Interviewer: Which surface does this 63-residue minibinder cover on its target, an Activator of Hsp90 ATPase homologue 1/2-like C-terminal domain-containing protein from Pseudomonadota?

Target: MTEATRAGMTITKTLFLKASPERVWRFLTKKDLLATWFMAGGVDVVEGGDWIAVTNSEGKEGEPVCTGTVKEFTPPADGKDGKLVHSFTHKWLEGVDTLCTWTLVRAEGGTILTLVHSGFERVAENPFAMAADHDKGWDEHFVRLRFVVG

Starting binder: SFSGSPPVEEIEIQVGDTSYLIHVYENGRVFLVIKKDGVVIPKYYKSLEELKEDIEDVREALQ

In silico complex, binder last:
């Protein structure tokens, strides 16, 4: 019952980006483009591959900060929404795998990008504080994402 | 924490066709993104002074 008494801790962000879904997809999957808004990429994000970010936006070098694995990998196309699902953990999560679900919907004028980041309720200590920290962290990254894709 | 503190200062500069986004953090470190003609280049500095030494357009804009 312990997990049932911790209501789901899920972050949802929606961005209206003035860029094609194909361009937005590249900024979610190419290591050199991820480095412009999120973190220096360790590897390109590919189907069945690792999800690795090496340096955070504070300019630290050389250590993995965030790691995970790719669970779903559907590039956007005419008539097909883009979808990327990967697990997400780092040292402060102490081995708890959270899940990032990205959806790219084509719209007139751009892309509707949605992030659903779930699983913080499984954090043993202070799950709300951990979710709140990531909520704020995503806001910082998304300021940059809007700048670079537009 | 995931990304640490938010930046304490955010600066956007336009010089000709080149756009700069500068984030300064509490510890003094700086993240810069240069955007020109759709090409995007990130750079990291240990201080705003180091950035100004490296990129004259930024130095002049921030005088």
């Amino acid at each position: 019952m312990t997990e049932a008494t911790r209501a789901g801790m899920t972050i949802t962000k929606t961005l209206f980006l003035k860029a094609s879904p194909e361009r937005v997809w590249r900024f979610l999957t190419k290591k050199d483009l991820l480095a412009t808004w999120f973190m220096a990429g360790g590897v390109d994000v590919v189907e069945g591959g690792d999800w690795i970010a090496v340096t955070n936006s504070e300019g630290k070098e050389g250590e993995p900060v965030c790691t995970g694995t790719v669970k779903e990998f559907t590039p956007p196309a005419d008539g097909k929404d883009g979808k990327l699902v990967h697990s997400f953990t780092h040292k402060w999560l102490e081995g708890v795998d959270t899940l990032c679900t990205w959806t790219l919907v084509r719209a007139e004028g751009g892309t509707i990008l949605t992030l659903v980041h779930s699983g913080f309720e499984r954090v043993a200590e202070n799950p709300f504080a951990m979710a709140a920290d990531h909520d704020k962290g995503w806001d910082e990254h998304f300021v940059r994402l809007r700048f670079v894709v537009g | 924490s995931f990304s640490g503190s938010p930046p304490v200062e955010e600066i956007e500069i336009q010089v000709g066709d080149t756009s700069y986004l500068i984030h300064v953090y509490e510890n003094g470190r700086v993240f810069l993104v240069i955007k020109k003609d759709g090409v995007v280049i990130p750079k990291y500095y240990k201080s705003l002074e180091e950035l100004k030494e490296d990129i004259e357009d930024v130095r002049e804009a921030l005088q």

Designer: Its sheet lies against the target's C-terminal helix, and its N-terminal loop reaches an adjoining aromatic pocket. Every structure and effect on binding here is computed, not measured.

Interviewer: Would the Leu21→Gln/Tyr44→Ile variant be preferred over the starting binder?

Designer: No, it is predicted to bind worse, with no reliable pose. Leu21, on strand 2, originally packs against target Arg144 and Phe147, and Tyr44, on strand 4, against target Gly59. Polar glutamine may suit that aromatic patch poorly.

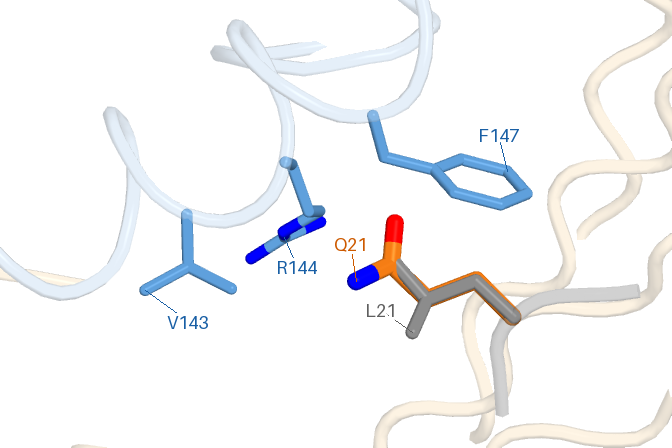
Leu21→Gln near target Val143, Arg144 and Phe147, with the old side chain gray, the new orange and target residues blue. These views use one predicted model apiece and draw its polar contacts as dashes; the text counts only contacts that most of the models share.

Interviewer: Does Tyr25→Arg/Val33→Asn push affinity up or down?

Designer: Down, the prediction says, and the pose becomes uncertain. Tyr25, on strand 2, hydrogen-bonds to target Glu140 and Arg144, while Val33, on strand 3, rests on target Phe147. Arginine might repel Arg144, and asparagine sacrifices a nonpolar contact.

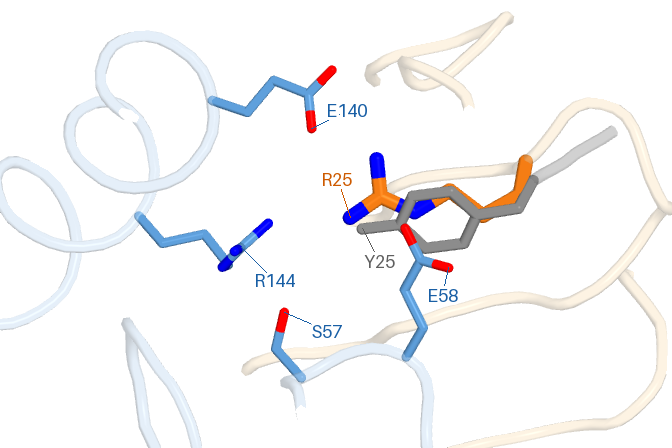
Tyr25→Arg near target Glu140 and Arg144.

Interviewer: Is binding impaired by Tyr44→Ile alone?

Designer: No, predicted binding is preserved. Isoleucine only grazes target Asn56 and Gly59, so the tyrosine's packing seems dispensable. That implicates Leu21→Gln in the earlier loss.

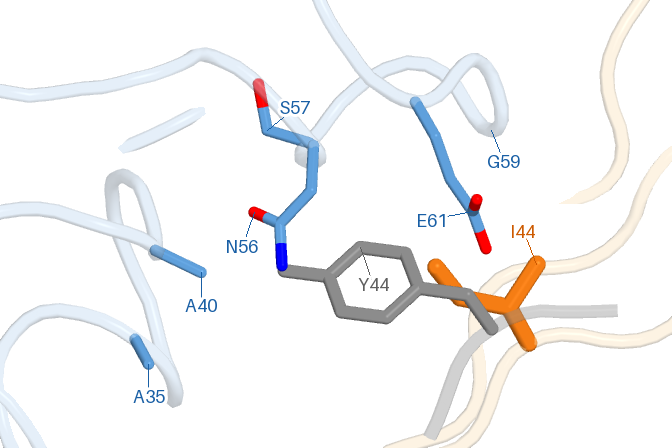
Tyr44→Ile near target Asn56 and Gly59.

Interviewer: Should Ser3→Pro/Lys35→Asp bind worse than the running best?

Designer: Yes, worse is expected, with no convincing pose. Loop residue Ser3 merely brushes target His141, but Lys35, on strand 3, packs against target Phe147 and Val148 and hydrogen-bonds to the Phe147 backbone. Short, acidic aspartate probably cannot substitute, though proline may also distort the loop.

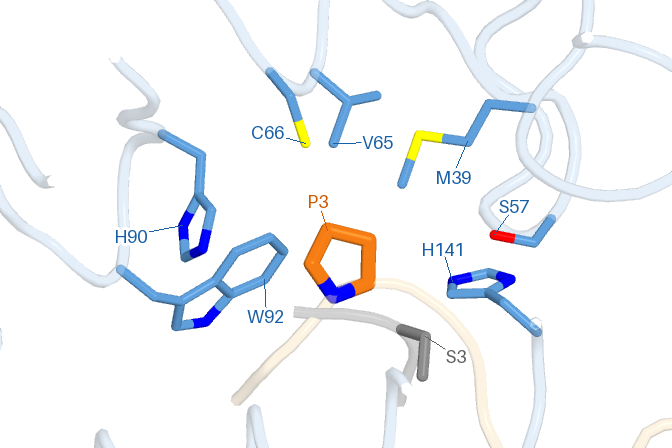
Ser3→Pro near target His90, Trp92 and His141.

Interviewer: Does Arg29→His help or hurt?

Designer: Neither, computationally. Arg29, on strand 3, only skims target Glu58 and Lys60, and histidine makes no lasting contact, so little seems at stake.

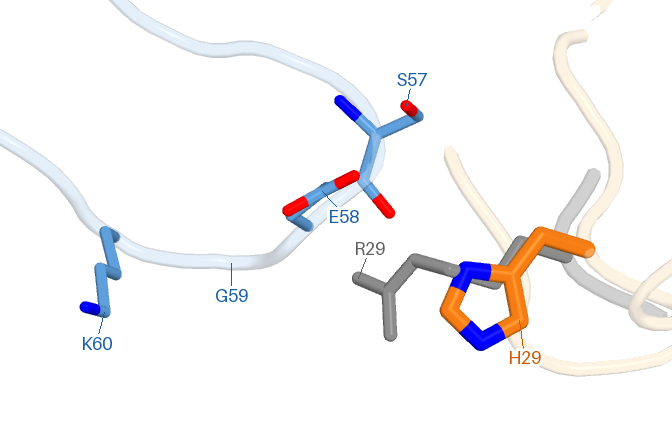
Arg29→His near target Glu58 and Lys60.

Interviewer: Would Phe2→Asp/His23→Phe/Lys35→Asn be preferred?

Designer: No, the running best is predicted to bind better, and this variant finds no dependable pose. Phe2 fills the pocket lined by target Phe38, Met39, His90 and Trp138, where burying a charge should be costly. However, strand 2 also gives up His23's hydrogen bond to target Arg144, and Lys35 is gone too.

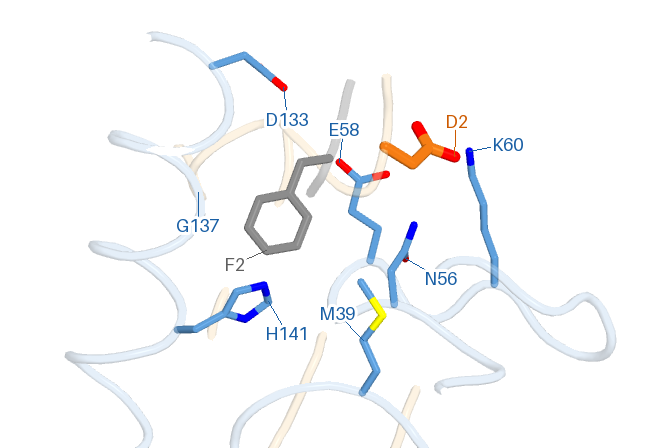
Phe2→Asp near target Met39, Asp133 and His141, with the designs overlaid.

Interviewer: Does affinity rise or fall with Pro7→Asn/Arg29→Thr/Lys35→Leu?

Designer: It is predicted to fall, leaving the pose unresolved. Loop residue Pro7 normally leans on target Glu140, while Arg29 is peripheral. Leucine cannot supply Lys35's side-chain hydrogen bond, a plausible cause, although Lys35 never changes alone.

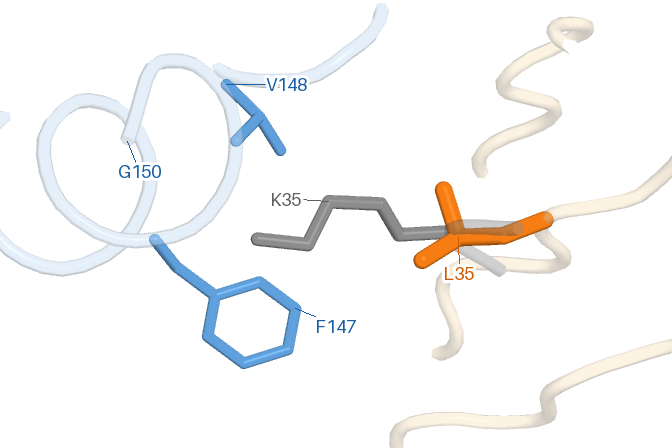
Lys35→Leu near target Phe147, Val148 and Gly150.

Interviewer: Is binding impaired by Ser3→Tyr/Glu10→Gln?

Designer: Not at all; predicted binding improves, making this the running best. Where serine hardly reached the target, Tyr3 packs against its Val65, His90 and Trp92. Position 10, on strand 1, grazes target Val143 either way, so the added ring is the likelier contributor.

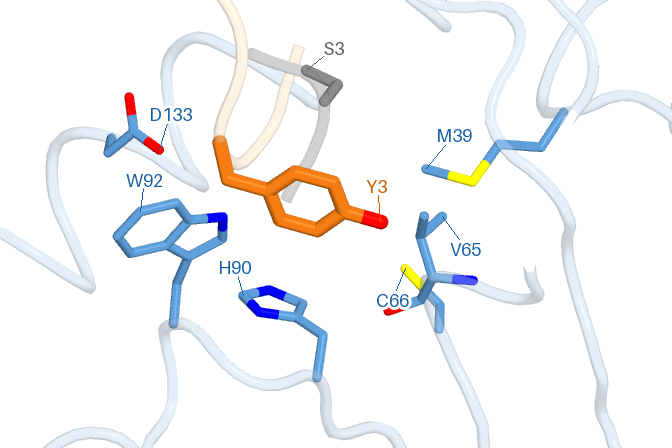
Ser3→Tyr near target Val65, His90 and Trp92, with the designs overlaid.

Interviewer: Should we expect Ser1→Glu/Phe31→Leu to bind worse?

Designer: Yes, far worse in the prediction, with no trustworthy pose. Ser1 has a backbone hydrogen bond to target Glu140, which glutamate might repel. Phe31, on strand 3, lies against target Arg144, and leucine lacks a flat face for such packing.

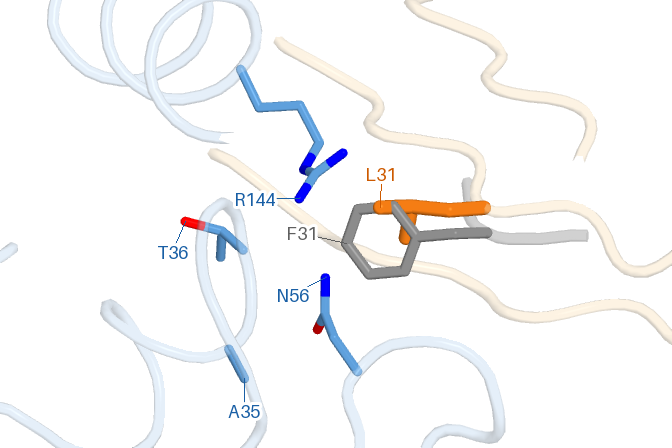
Phe31→Leu near target Thr36 and Arg144.

Interviewer: Does Ser19→Ala/Val40→Pro help or hurt?

Designer: It helps greatly in the model and becomes the running best. Ala19, on strand 2, keeps serine's packing on target Phe147 without the polar hydroxyl. Pro40, on strand 4, retains valine's contacts with target Thr36 and Val148 and also reaches Phe27. Binder Lys35 gains a hydrogen bond to the target's Gly150 backbone. Both mutations plausibly suit this nonpolar patch.

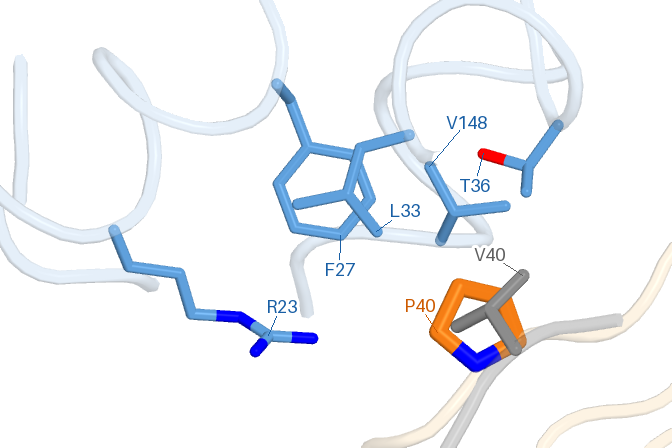
Val40→Pro near target Phe27, Thr36 and Val148.

Interviewer: Would Phe31→Arg be preferred over the running best?

Designer: Yes, it is predicted to bind better and takes over. Arginine still packs on target Arg144 and adds hydrogen bonds to the backbone of target Phe38 and Ser57, apparently outweighing the nearby like charge. The binder's loop also shifts, bringing Phe2 against target Trp92 and Tyr3 against target His134 and Gly137.

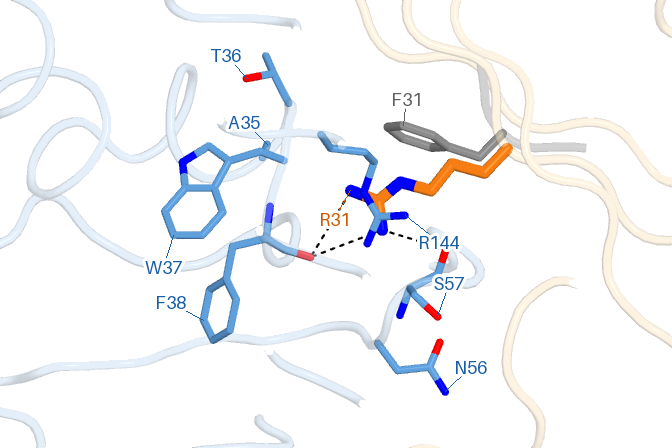
Phe31→Arg near target Phe38, Ser57 and Arg144.

Interviewer: Which way does Phe2→Gly/Tyr3→Lys/Glu12→Trp push affinity?

Designer: Down, by prediction. Gly2 only brushes the pocket that phenylalanine filled. Lys3 packs on target Trp92 but loses tyrosine's hydrogen bonds to target Asp133 and His141. Trp12, on strand 1, covers target Phe147 better than glutamate, seemingly too little compensation for the lost rings.

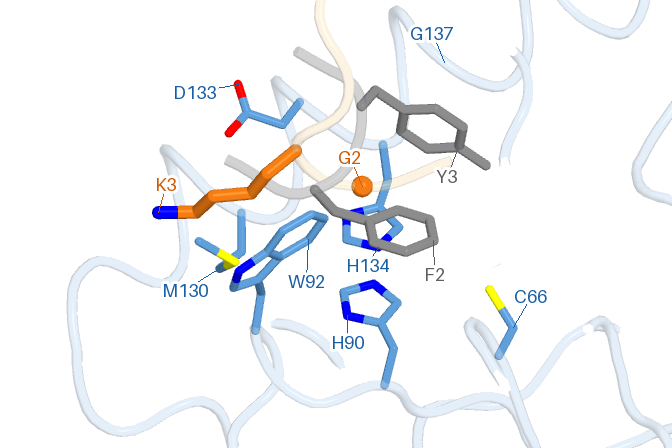
Phe2→Gly and Tyr3→Lys near target His90, Trp92 and Asp133.

Interviewer: Is binding impaired by Arg31→Gln/Pro40→Trp?

Designer: Yes, severely in the prediction, and no clear pose emerges. Glutamine may be too short for Arg31's backbone partners, and tryptophan may crowd Pro40's niche among target Phe27, Thr36 and Val148.

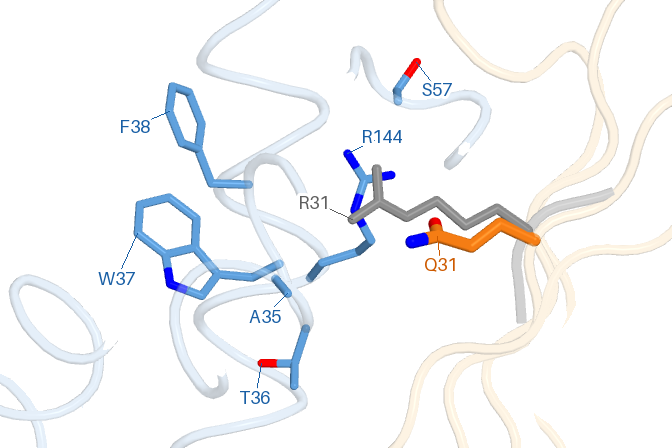
Arg31→Gln near target Phe38, Ser57 and Arg144, with the designs overlaid.

Interviewer: Should Ser1→His/Arg31→Trp bind worse?

Designer: No, about the same is expected, so the running best stands. His1 loses serine's hydrogen bond to target Asp133. Trp31 gives up arginine's hydrogen bonds but packs against target Trp37 and Arg144, suggesting that a broad ring can compensate.

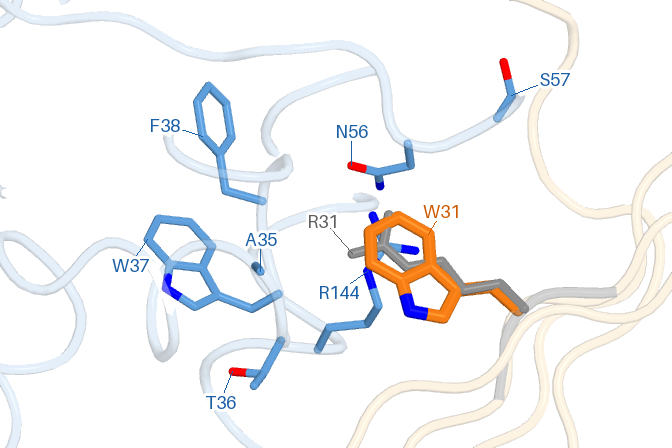
Arg31→Trp near target Trp37 and Arg144.

Interviewer: Does Ile41→Glu/Ser47→Thr/Leu51→Ala help or hurt?

Designer: It helps, according to the prediction, and is carried forward. These positions, on strand 4, a loop and the helix respectively, make no steady target contact before or after, so contacts cannot explain the gain.

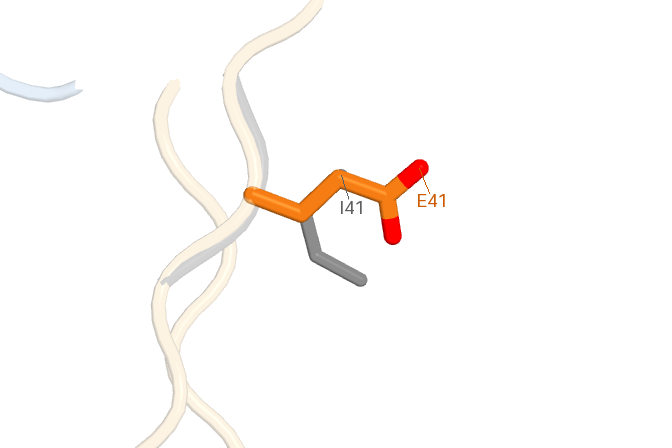
Ile41→Glu, with no target residue close enough to show.

Interviewer: Would Ser1→Glu/Pro6→Leu/Tyr20→Phe be preferred?

Designer: No, it is predicted to bind far worse. Position 6 in the loop and position 20 on strand 2 still only graze the target. Glu1 leaves serine's place against target Asp133, and binder Phe2 and Tyr3 lose their backbone hydrogen bonds to it. Charge repulsion could explain both poor Ser1→Glu variants, though neither isolates it.

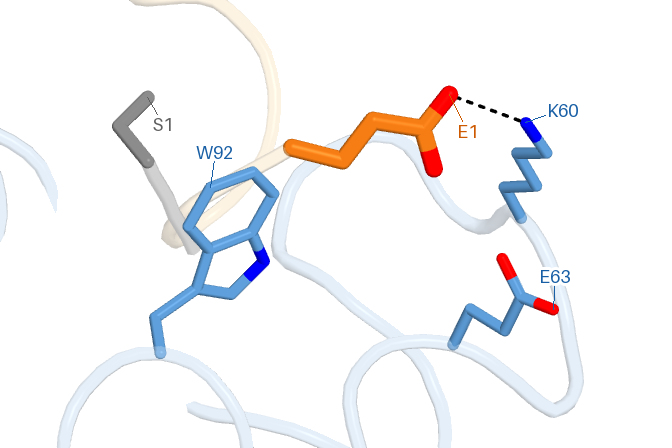
Ser1→Glu near target Lys60, Glu63 and Trp92, with the designs overlaid.

Interviewer: Does Tyr3→Phe move affinity up or down?

Designer: Neither direction, the prediction suggests, so tyrosine stays. Phenylalanine loses the hydrogen bonds to target Asp133 and His141 but keeps packing on target Met39, His134, Gly137 and His141, adding Phe38. The ring apparently matters more than the hydroxyl.

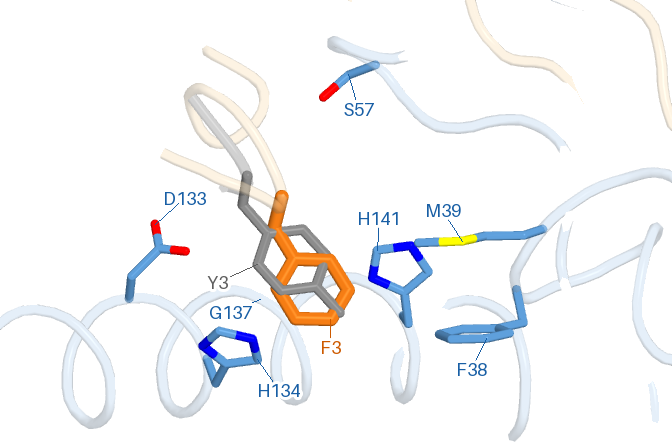
Tyr3→Phe near target Phe38, Met39, His134 and His141.

Interviewer: Is binding impaired by Ala19→Gly/Tyr25→Trp/Asn27→Val?

Designer: Yes, the predicted loss is large. Gly19 all but loses alanine's contact with target Phe147. Trp25 makes no stable contact, forfeiting tyrosine's hydrogen bonds to target Glu140 and Arg144. Loop position 27 stays off the target, so the other mutations are likelier causes.

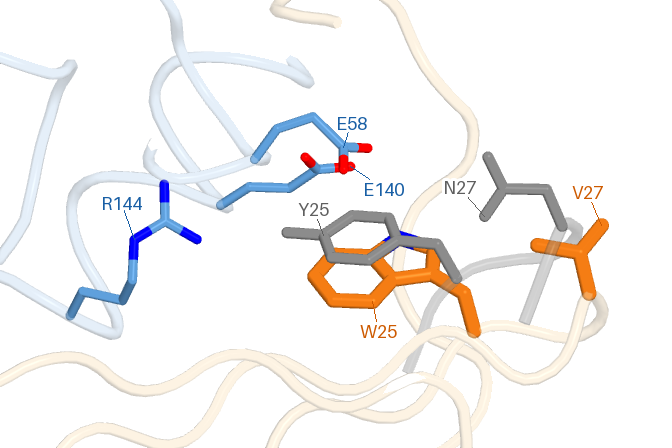
Tyr25→Trp and Asn27→Val near target Glu58, Glu140 and Arg144.

Interviewer: Which design comes out best overall?

Designer: The one carrying Ser3→Tyr/Glu10→Gln/Ser19→Ala/Phe31→Arg/Val40→Pro/Ile41→Glu/Ser47→Thr/Leu51→Ala. It is predicted to bind far better than the start, with a confidently modelled interface.

Its sequence: SFYGSPPVEQIEIQVGDTAYLIHVYENGRVRLVIKKDGVPEPKYYKTLEEAKEDIEDVREALQ

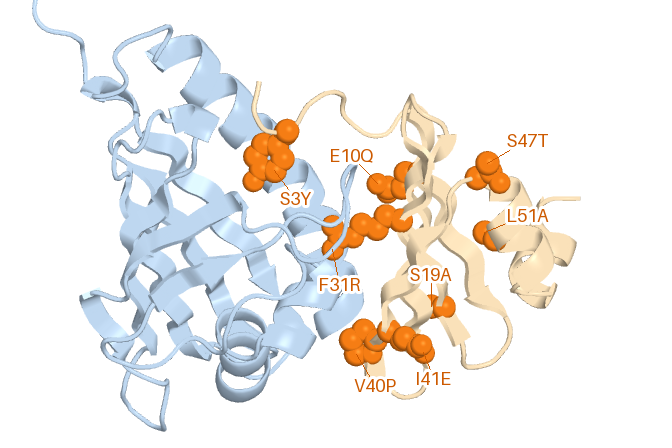
The final complex, with the target pale blue, the binder pale orange and side chains differing from the start as orange spheres.

Interviewer: What does this target want from a binder?

Designer: The predictions favor aromatic rings at binder positions 2 and 3, filling the pocket around target Met39, His90 and His134. They favor nonpolar Ala19, Leu21 and Val33 over target Phe147, compact Pro40 beside target Phe27, and Lys35 reaching the target's C-terminal backbone. Around target Arg144, they favor hydrogen bonding from His23 and Tyr25, with arginine or perhaps tryptophan at binder position 31. Positions 29 and 44 look more tolerant.

The changes to avoid are an acid at binder position 1 or 2, polar residues at 21 or 33, bulk at 40, and replacing Tyr25 or Lys35. These cautions are inferences, since each comes from variants with several mutations.